# Side-chain changes in a minibinder for an Anaerolineales protein

The target is the Fe/B12 periplasmic-binding domain-containing protein from an Anaerolineales bacterium, possibly just one domain of it.

Target sequence: MVNPIRRVVICGTSVFLMAIEAGLAKLPGMEVVRLNPHLPGAEARIMALSPDVVIVERSDNHAGQTQMLLSHGLPLVELDASRNVITVLSGRQVQVSKMEDLVRVIERALRTSFQDTDGD

Starting binder: NSIFVPDSLRIDLSDLSEEELSFLVSFLILFAIVRASHARGELPEDLIREARAKLRAFKRKARGNPRLFRLYEFFAEIVDEFEEEQRQQ

Structure prediction before any mutation:
Amino acid sequence: MVNPIRRVVICGTSVFLMAIEAGLAKLPGMEVVRLNPHLPGAEARIMALSPDVVIVERSDNHAGQTQMLLSHGLPLVELDASRNVITVLSGRQVQVSKMEDLVRVIERALRTSFQDTDGD
Amino acid sequence: NSIFVPDSLRIDLSDLSEEELSFLVSFLILFAIVRASHARGELPEDLIREARAKLRAFKRKARGNPRLFRLYEFFAEIVDEFEEEQRQQ
Repeated sequence: MVNPIRRVVICGTSVFLMAIEAGLAKLPGMEVVRLNPHLPGAEARIMALSPDVVIVERSDNHAGQTQMLLSHGLPLVELDASRNVITVLSGRQVQVSKMEDLVRVIERALRTSFQDTDGD
Repeated sequence: NSIFVPDSLRIDLSDLSEEELSFLVSFLILFAIVRASHARGELPEDLIREARAKLRAFKRKARGNPRLFRLYEFFAEIVDEFEEEQRQQ
């Protein structure tokens, strides 16, 4: 079997992301495509590429975009260069908030109960 | 907007060399693919094997760097959990 080619979509225009793009392009088995996330229809373009992973830069303007991509099962690697943080998200997003995290745990338990107890 | 809330893994990049950062990013790409496959219930054996091979390389790269070694332990534990959950299905 031929080694799989993994398509990485990079959503962003910052110099930091361009450096990541250059580093990834040196790796075998990586196909790297960069897109401008600020253009209309960026989500549809990303979906049309059928990427294995999407790299995004943290931005106030991208919160809905991030949730949309995650809801379609796309794994994300989110970079926040201003805080020197990278976050790996995979098809779902855990919001690490105090009390609201507990509310979402309950909501997920109801859905897990629905999956586990849906056989009721 | 909380139909299905994904897990997030936040990693502090401070004090990593360019070589360490490049290696970490390449590993995180594979790790993100593994997590997505697991979330879909489609974690095939060859992908698990690839993840284990990358974890061994990560362990070797993390030797001598206590911060990277703690990250390795964290990733290894998560992959163990994924295999455990798959075995129970």

None of these binders has been made or tested, and all structures and binding outcomes are computed predictions.

## Step 1: p.Leu9Phe

Leu9, in the binder's strand, forms a backbone hydrogen bond with target Val88. With phenylalanine there, the design ranks about the same, and the start remains the running best. Phe9 keeps the bond and leans against Val88, while binder Ser8 reaches target Leu89. Backbone pairing, which either residue can supply, probably matters more here than added bulk.

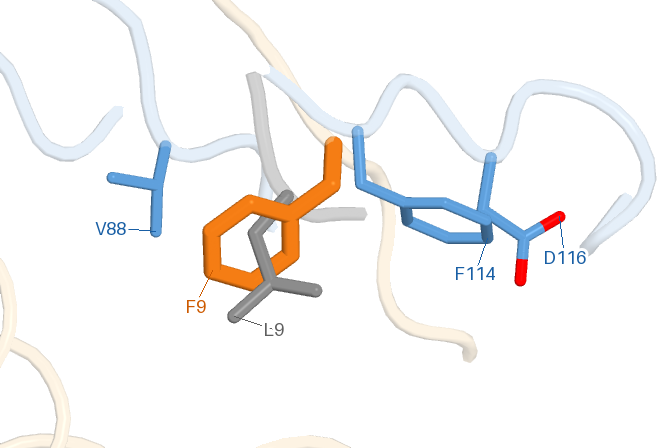
Binder change p.Leu9Phe near target Val88, Phe114 and Asp116, with the old side chain gray, the new one orange and target residues blue. In every panel, a dashed line is a polar contact in that particular model; the description keeps to bonds found in a majority of the models.

## Step 2: p.Val25Leu/p.Ile33Trp

Both positions lie in the binder's first helix, where Val25 touches target Ile20 and Ile33 rests against target Arg6 and Asp52. The pair ranks worse and is dropped. This binder cannot be placed reliably on the target. Larger side chains may crowd the helix face, though neither change can be blamed individually.

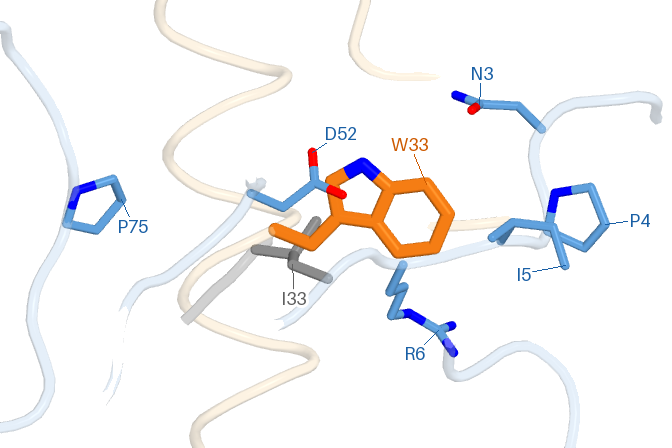
The p.Ile33Trp change beside target Pro4, Arg6, Asp52 and Pro75.

## Step 3: p.Ser22Met

Binder Ser22, early in the first helix, has no consistent partner on the target. Methionine ranks better, giving a new running best. Met22 lies against target Ile20 and Gly23, and binder Ala32 gains contact with target Pro75. A long, flexible, nonpolar side chain likely covers the surface that glycine leaves open on the target helix, beyond serine's reach.

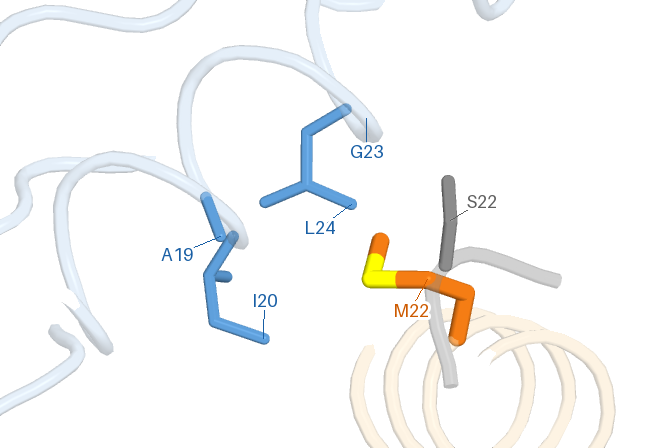
The p.Ser22Met change with target Ala19, Ile20, Gly23 and Leu24.

## Step 4: p.Ile33Leu

This change swaps binder Ile33, which meets target Arg6 and Asp52, for its isomer. The result ranks worse, so isoleucine stays. Leu33 keeps those neighbors and adds target Val53, and binder Phe4 reaches target Arg92. However, binder Met22 loses target Gly23 and binder Ala32 loses target Pro75. The helix may sit slightly differently, since the local contacts do not explain the decline.

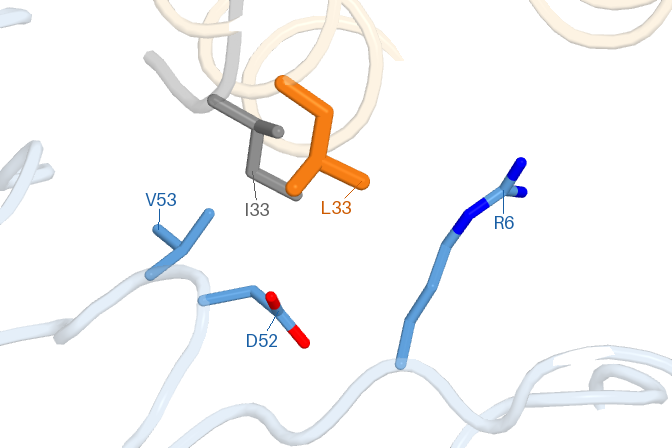
The p.Ile33Leu change among target Arg6, Asp52 and Val53.

## Step 5: p.Ser26Pro

Ser26, within the binder's first helix, only grazes target Leu24 and Leu27. Proline ranks far worse and is discarded. No dependable binding arrangement emerges. Proline lacks the amide hydrogen needed for helical hydrogen bonding, so it probably distorts the helix that presents binder Met22, Val25 and Ile29 to the target.

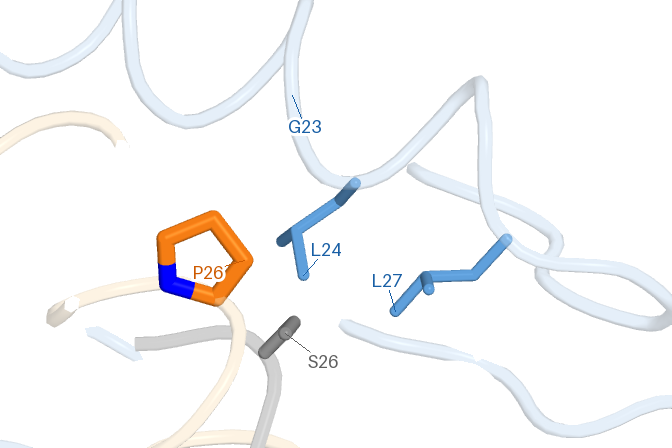
The p.Ser26Pro change facing target Gly23, Leu24 and Leu27.

## Step 6: p.Arg10Lys/p.Arg35Phe

In the binder's strand, Arg10 touches target Val85 and makes a backbone hydrogen bond with target Phe114. Arg35, in the binder's first helix, hydrogen-bonds to target Ser90. Together the changes rank worse, and neither is kept. The complex is too uncertain to read contacts from. Lysine preserves the charge, whereas phenylalanine cannot replace arginine's hydrogen bond, making position 35 a plausible but unproven cause.

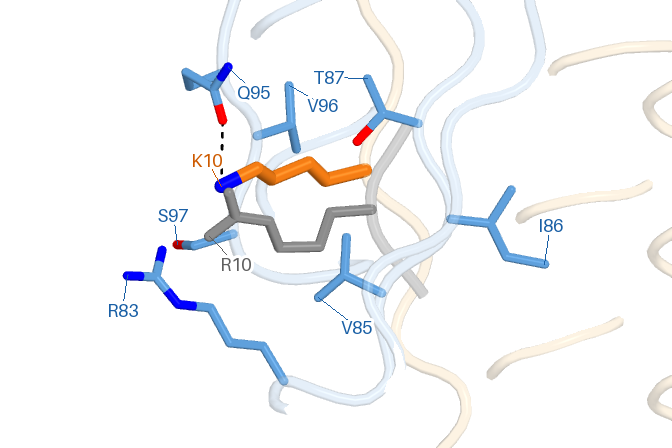
The p.Arg10Lys change near target Arg83, Val85, Ile86 and Thr87.

## Step 7: p.Val5Gln/p.Arg67Lys

Binder Val5 pairs its strand backbone with target Arg92 and nestles against target Val94 and Val105. Arg67, in the binder's third helix, forms a salt bridge with target Asp116. This design ranks worse, leaving the running best unchanged. Its position on the target is unresolved. Polar glutamine may suit the valine patch poorly, but the shorter lysine could also contribute.

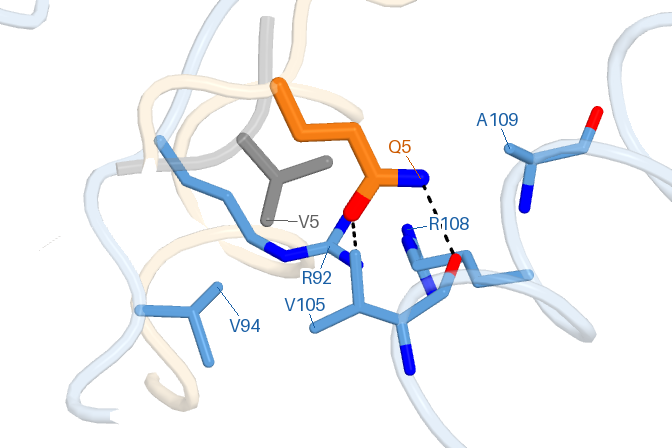
The p.Val5Gln change with target Arg92, Val94, Val105, Arg108 and Ala109.

## Step 8: p.Ser14Glu

Ser14 sits in the loop after the binder's strand and brushes target Asn84. Glutamate ranks worse and is set aside. Its contact with Asn84 is equally faint, and binder Ile11 loses its side-chain contact with target Ile86. The new charge finds no partner and may unsettle the loop, although the contacts offer little explanation.

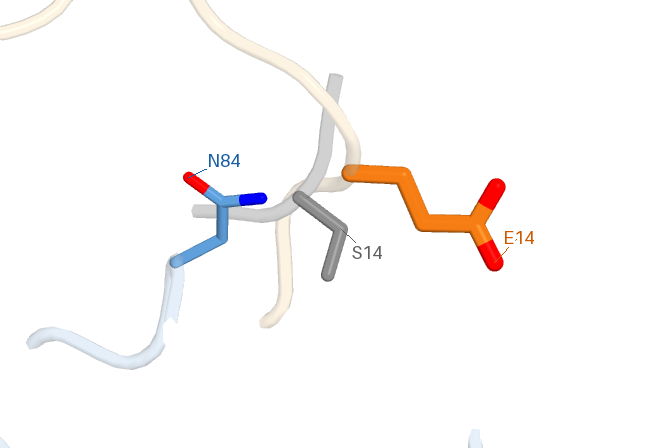
The p.Ser14Glu change next to target Asn84.

## Step 9: p.Arg10Thr/p.Leu13Thr

Binder Arg10 touches target Val85 and bonds to the backbone of target Phe114. Leu13, in the binder's loop, pairs its backbone with target Asn84 and contacts target Asn84, Val85 and Ile86. The double change ranks far better and becomes the running best.

Thr10 stays against Val85 and trades the Phe114 bond for a hydrogen bond to target Thr87. Thr13 retains the backbone pairing and the Ile86 contact, adding another hydrogen bond to the Asn84 backbone. The gain comes even though binder Ile11 loses side-chain contact with Ile86 and binder Ala32 leaves target Pro75. Threonine favors extended backbones and offers both a methyl and a hydroxyl, which may suit this strand edge, but the credit belongs to the pair.

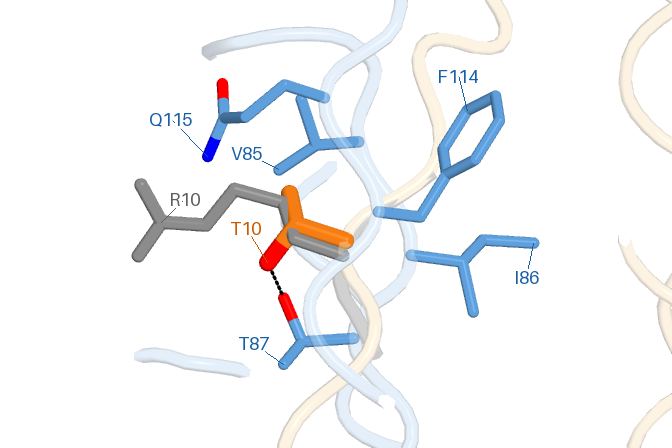
The p.Arg10Thr change alongside target Val85, Ile86, Thr87, Phe114 and Gln115.

## Step 10: p.Leu21Ala

Leu21, in the binder's first helix, lies against target Phe16. Shortening it to alanine ranks worse, so leucine is retained. Ala21 still touches Phe16, as binder Glu18 and Met22 now do. Met22 also reaches target Ala19 but leaves target Gly23 and Leu24, and binder Ile29 loses target Val8. The helix seems to settle toward the vacated space at the expense of contacts farther along.

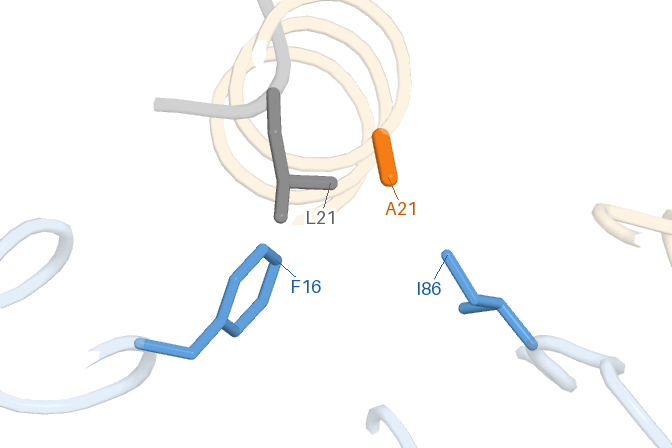
The p.Leu21Ala change near target Phe16 and Ile86.

## Step 11: p.Ile29Leu

From the first helix, binder Ile29 fills a hydrophobic pocket of target Val8, Leu24, Met30, Val53 and Ile55. The ranking holds roughly level with leucine, and Ile29 stays. Leu29 keeps all these neighbors and adds target Val77, while binder Asp7 forms a salt bridge with target Arg92. The pocket apparently accepts either branching pattern at this size.

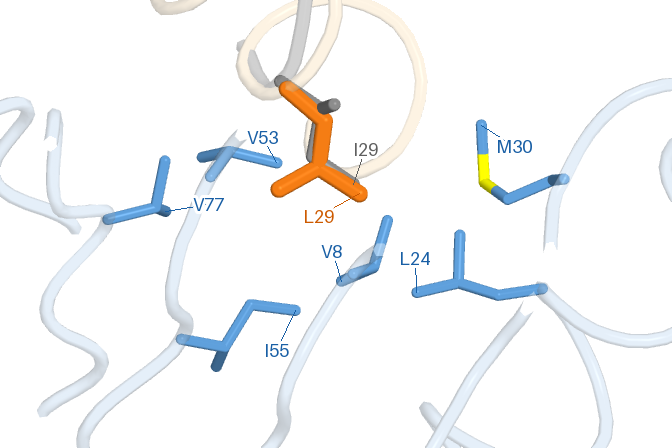
The p.Ile29Leu change amid target Val8, Leu24, Met30, Val53, Ile55 and Val77.

## Step 12: p.Leu30Ala

Binder Leu30, the next residue along the helix, makes only glancing contact with target Arg6. Alanine ranks much the same and is not adopted. Ala30 has no lasting contact with the target. Little is lost, presumably because the position is peripheral and alanine supports a helix well.

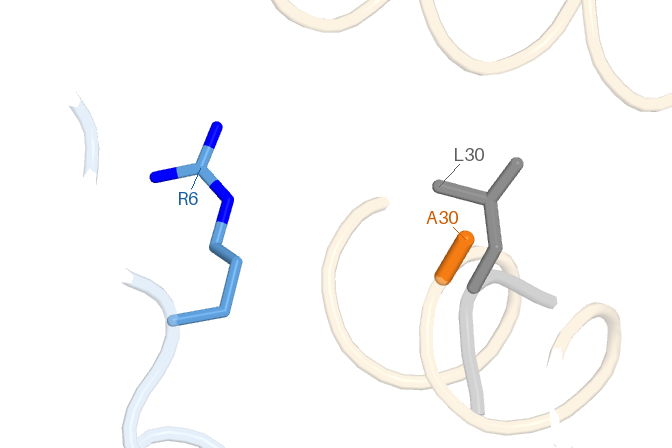
The p.Leu30Ala change opposite target Arg6.

## Step 13: p.Ala36Gly

Ala36, late in the binder's first helix, rests on target Pro75. With glycine the design ranks worse, and the running best stands. The Pro75 contact disappears, as does that between binder Met22 and target Leu24. Removing the methyl group likely costs both a small nonpolar contact and some helix stability.

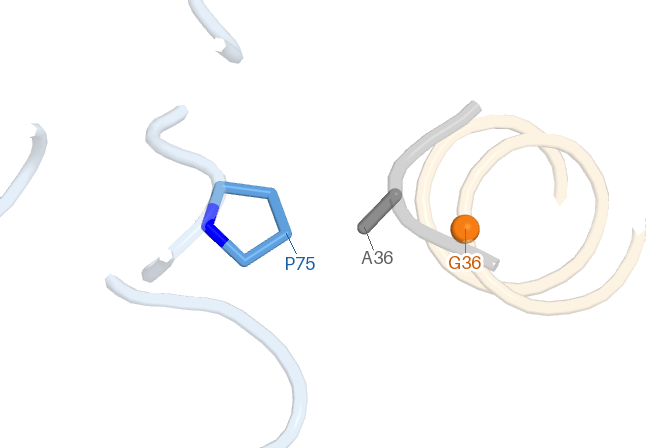
The p.Ala36Gly change beside target Pro75.

## Step 14: p.Thr10Val/p.Ile11Val

In the binder's strand, Thr10 touches target Val85 and hydrogen-bonds to target Thr87, while Ile11 pairs its backbone with target Ile86. The valines rank about level with the running best and are not carried forward. Val10 instead bonds to the backbone of target Phe114 and touches target Gln115, and Val11 keeps its pairing. Binder Leu9 and Ala32 gain contact with target Val88 and Pro75, respectively. The Thr87 bond thus appears replaceable, perhaps because valine also favors strands.

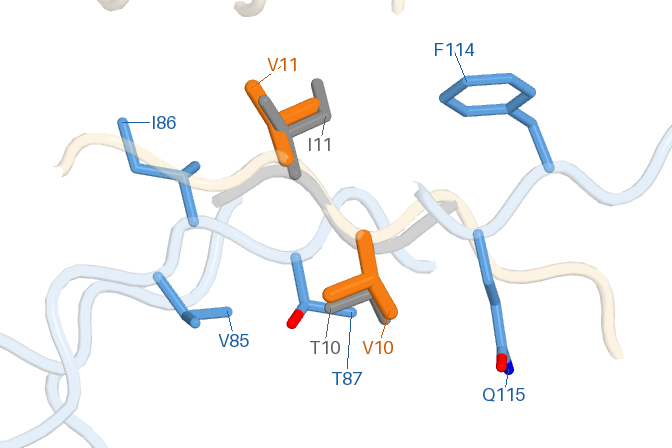
The p.Thr10Val/p.Ile11Val changes along target Val85, Ile86, Thr87, Phe114 and Gln115.

## Step 15: p.Ile3Gln

Near the start of the binder's strand, Ile3 forms a backbone hydrogen bond with target Val94 and touches target Val96. Glutamine ranks far worse and is rejected. The binder shifts on the target, leaving Gln3 without a stable partner. Binder Ser2 loses its hydrogen bond to target Gln93, though binder Thr13 picks up target Val85. Isoleucine's nonpolar, strand-favoring side chain probably anchors this end of the pairing.

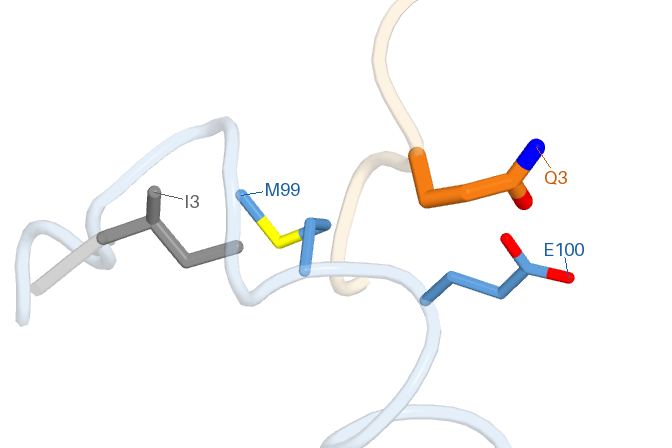
The p.Ile3Gln change near target Met99 and Glu100, with the old binder overlaid on the new pose.

## Step 16: p.Phe74Ser

Phe74, in the binder's third helix, contacts Phe114 in the target's tail. Serine ranks better, and this design takes over as the running best. Ser74 makes no persistent target contact, binder Leu9 and Leu71 also let go of Phe114, and binder Ile3 gains target Val105. Releasing the tail may let the strand seat more favorably, but the contacts alone do not establish why.

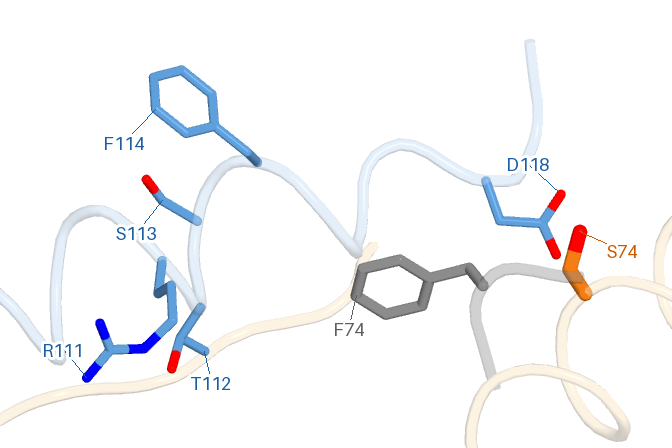
The p.Phe74Ser change near target Arg111, Thr112, Ser113, Phe114 and Asp118.

## Step 17: p.Ile33Lys

Binder Ile33 now touches target Arg6, Asp52 and Val53 from the first helix. Lysine leaves the ranking essentially unchanged, so Ile33 remains. Lys33 forms a salt bridge with Asp52 but brings its positive charge close to Arg6 and loses Val53. Binder Ile3 also loses target Val105. Attraction and repulsion plausibly offset each other at this mixed-charge site.

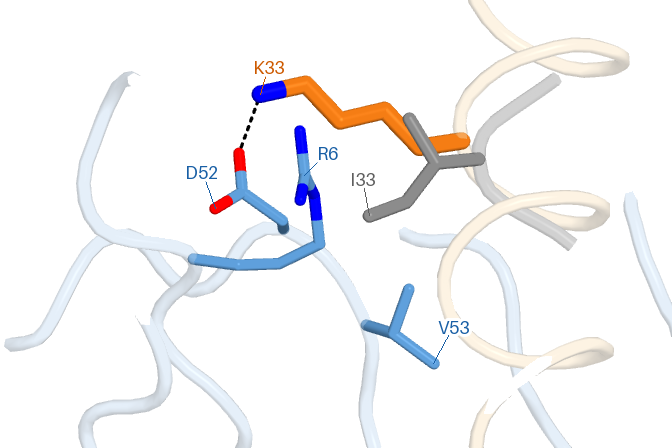
The p.Ile33Lys change with target Arg6, Asp52 and Val53.

## The final design and what the target wants

The best design overall comes from step 16 and carries p.Arg10Thr/p.Leu13Thr/p.Ser22Met/p.Phe74Ser. It ranks far better than the start, and its interface is predicted with confidence.

Final binder: NSIFVPDSLTIDTSDLSEEELMFLVSFLILFAIVRASHARGELPEDLIREARAKLRAFKRKARGNPRLFRLYESFAEIVDEFEEEQRQQ

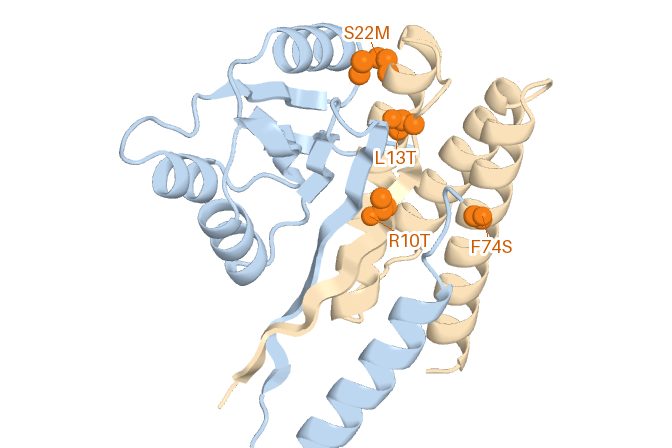
The whole final complex, with the target pale blue, the binder pale orange and side chains that differ from the start as orange spheres.

The predictions favor a binder that pairs an extended backbone with the target from Asn84 to Val96, through binder positions 1, 3, 5, 7, 9, 11 and 13. Nonpolar side chains suit the start of this strand, with Ile3 and Val5 against target Val105 and Phe4 against target Leu70. Position 3 has the clearest single-change evidence. Threonines at 10 and 13 are favored together, while phenylalanine at 9 and paired valines at 10 and 11 are tolerated.

The other main surface is the binder's first helix. The predictions favor leucine at 21 against target Phe16, methionine at 22 over target Gly23, isoleucine or leucine in the pocket at 29, and alanine at 36 against target Pro75. Binder Val25 and Leu28 complete this nonpolar face. Position 33 accepts isoleucine or lysine beside target Arg6, which also forms a salt bridge with binder Glu50. Away from this face, serine is preferred to phenylalanine at 74.

The predictions argue most strongly against glutamine at 3 and proline at 26. They also disfavor glutamate at 14, alanine at 21, leucine at 33, glycine at 36 and enlarging 25 and 33 together. Added contacts alone do not ensure a better design, and preserving the strand pairing and the seating of the helix appears to matter more.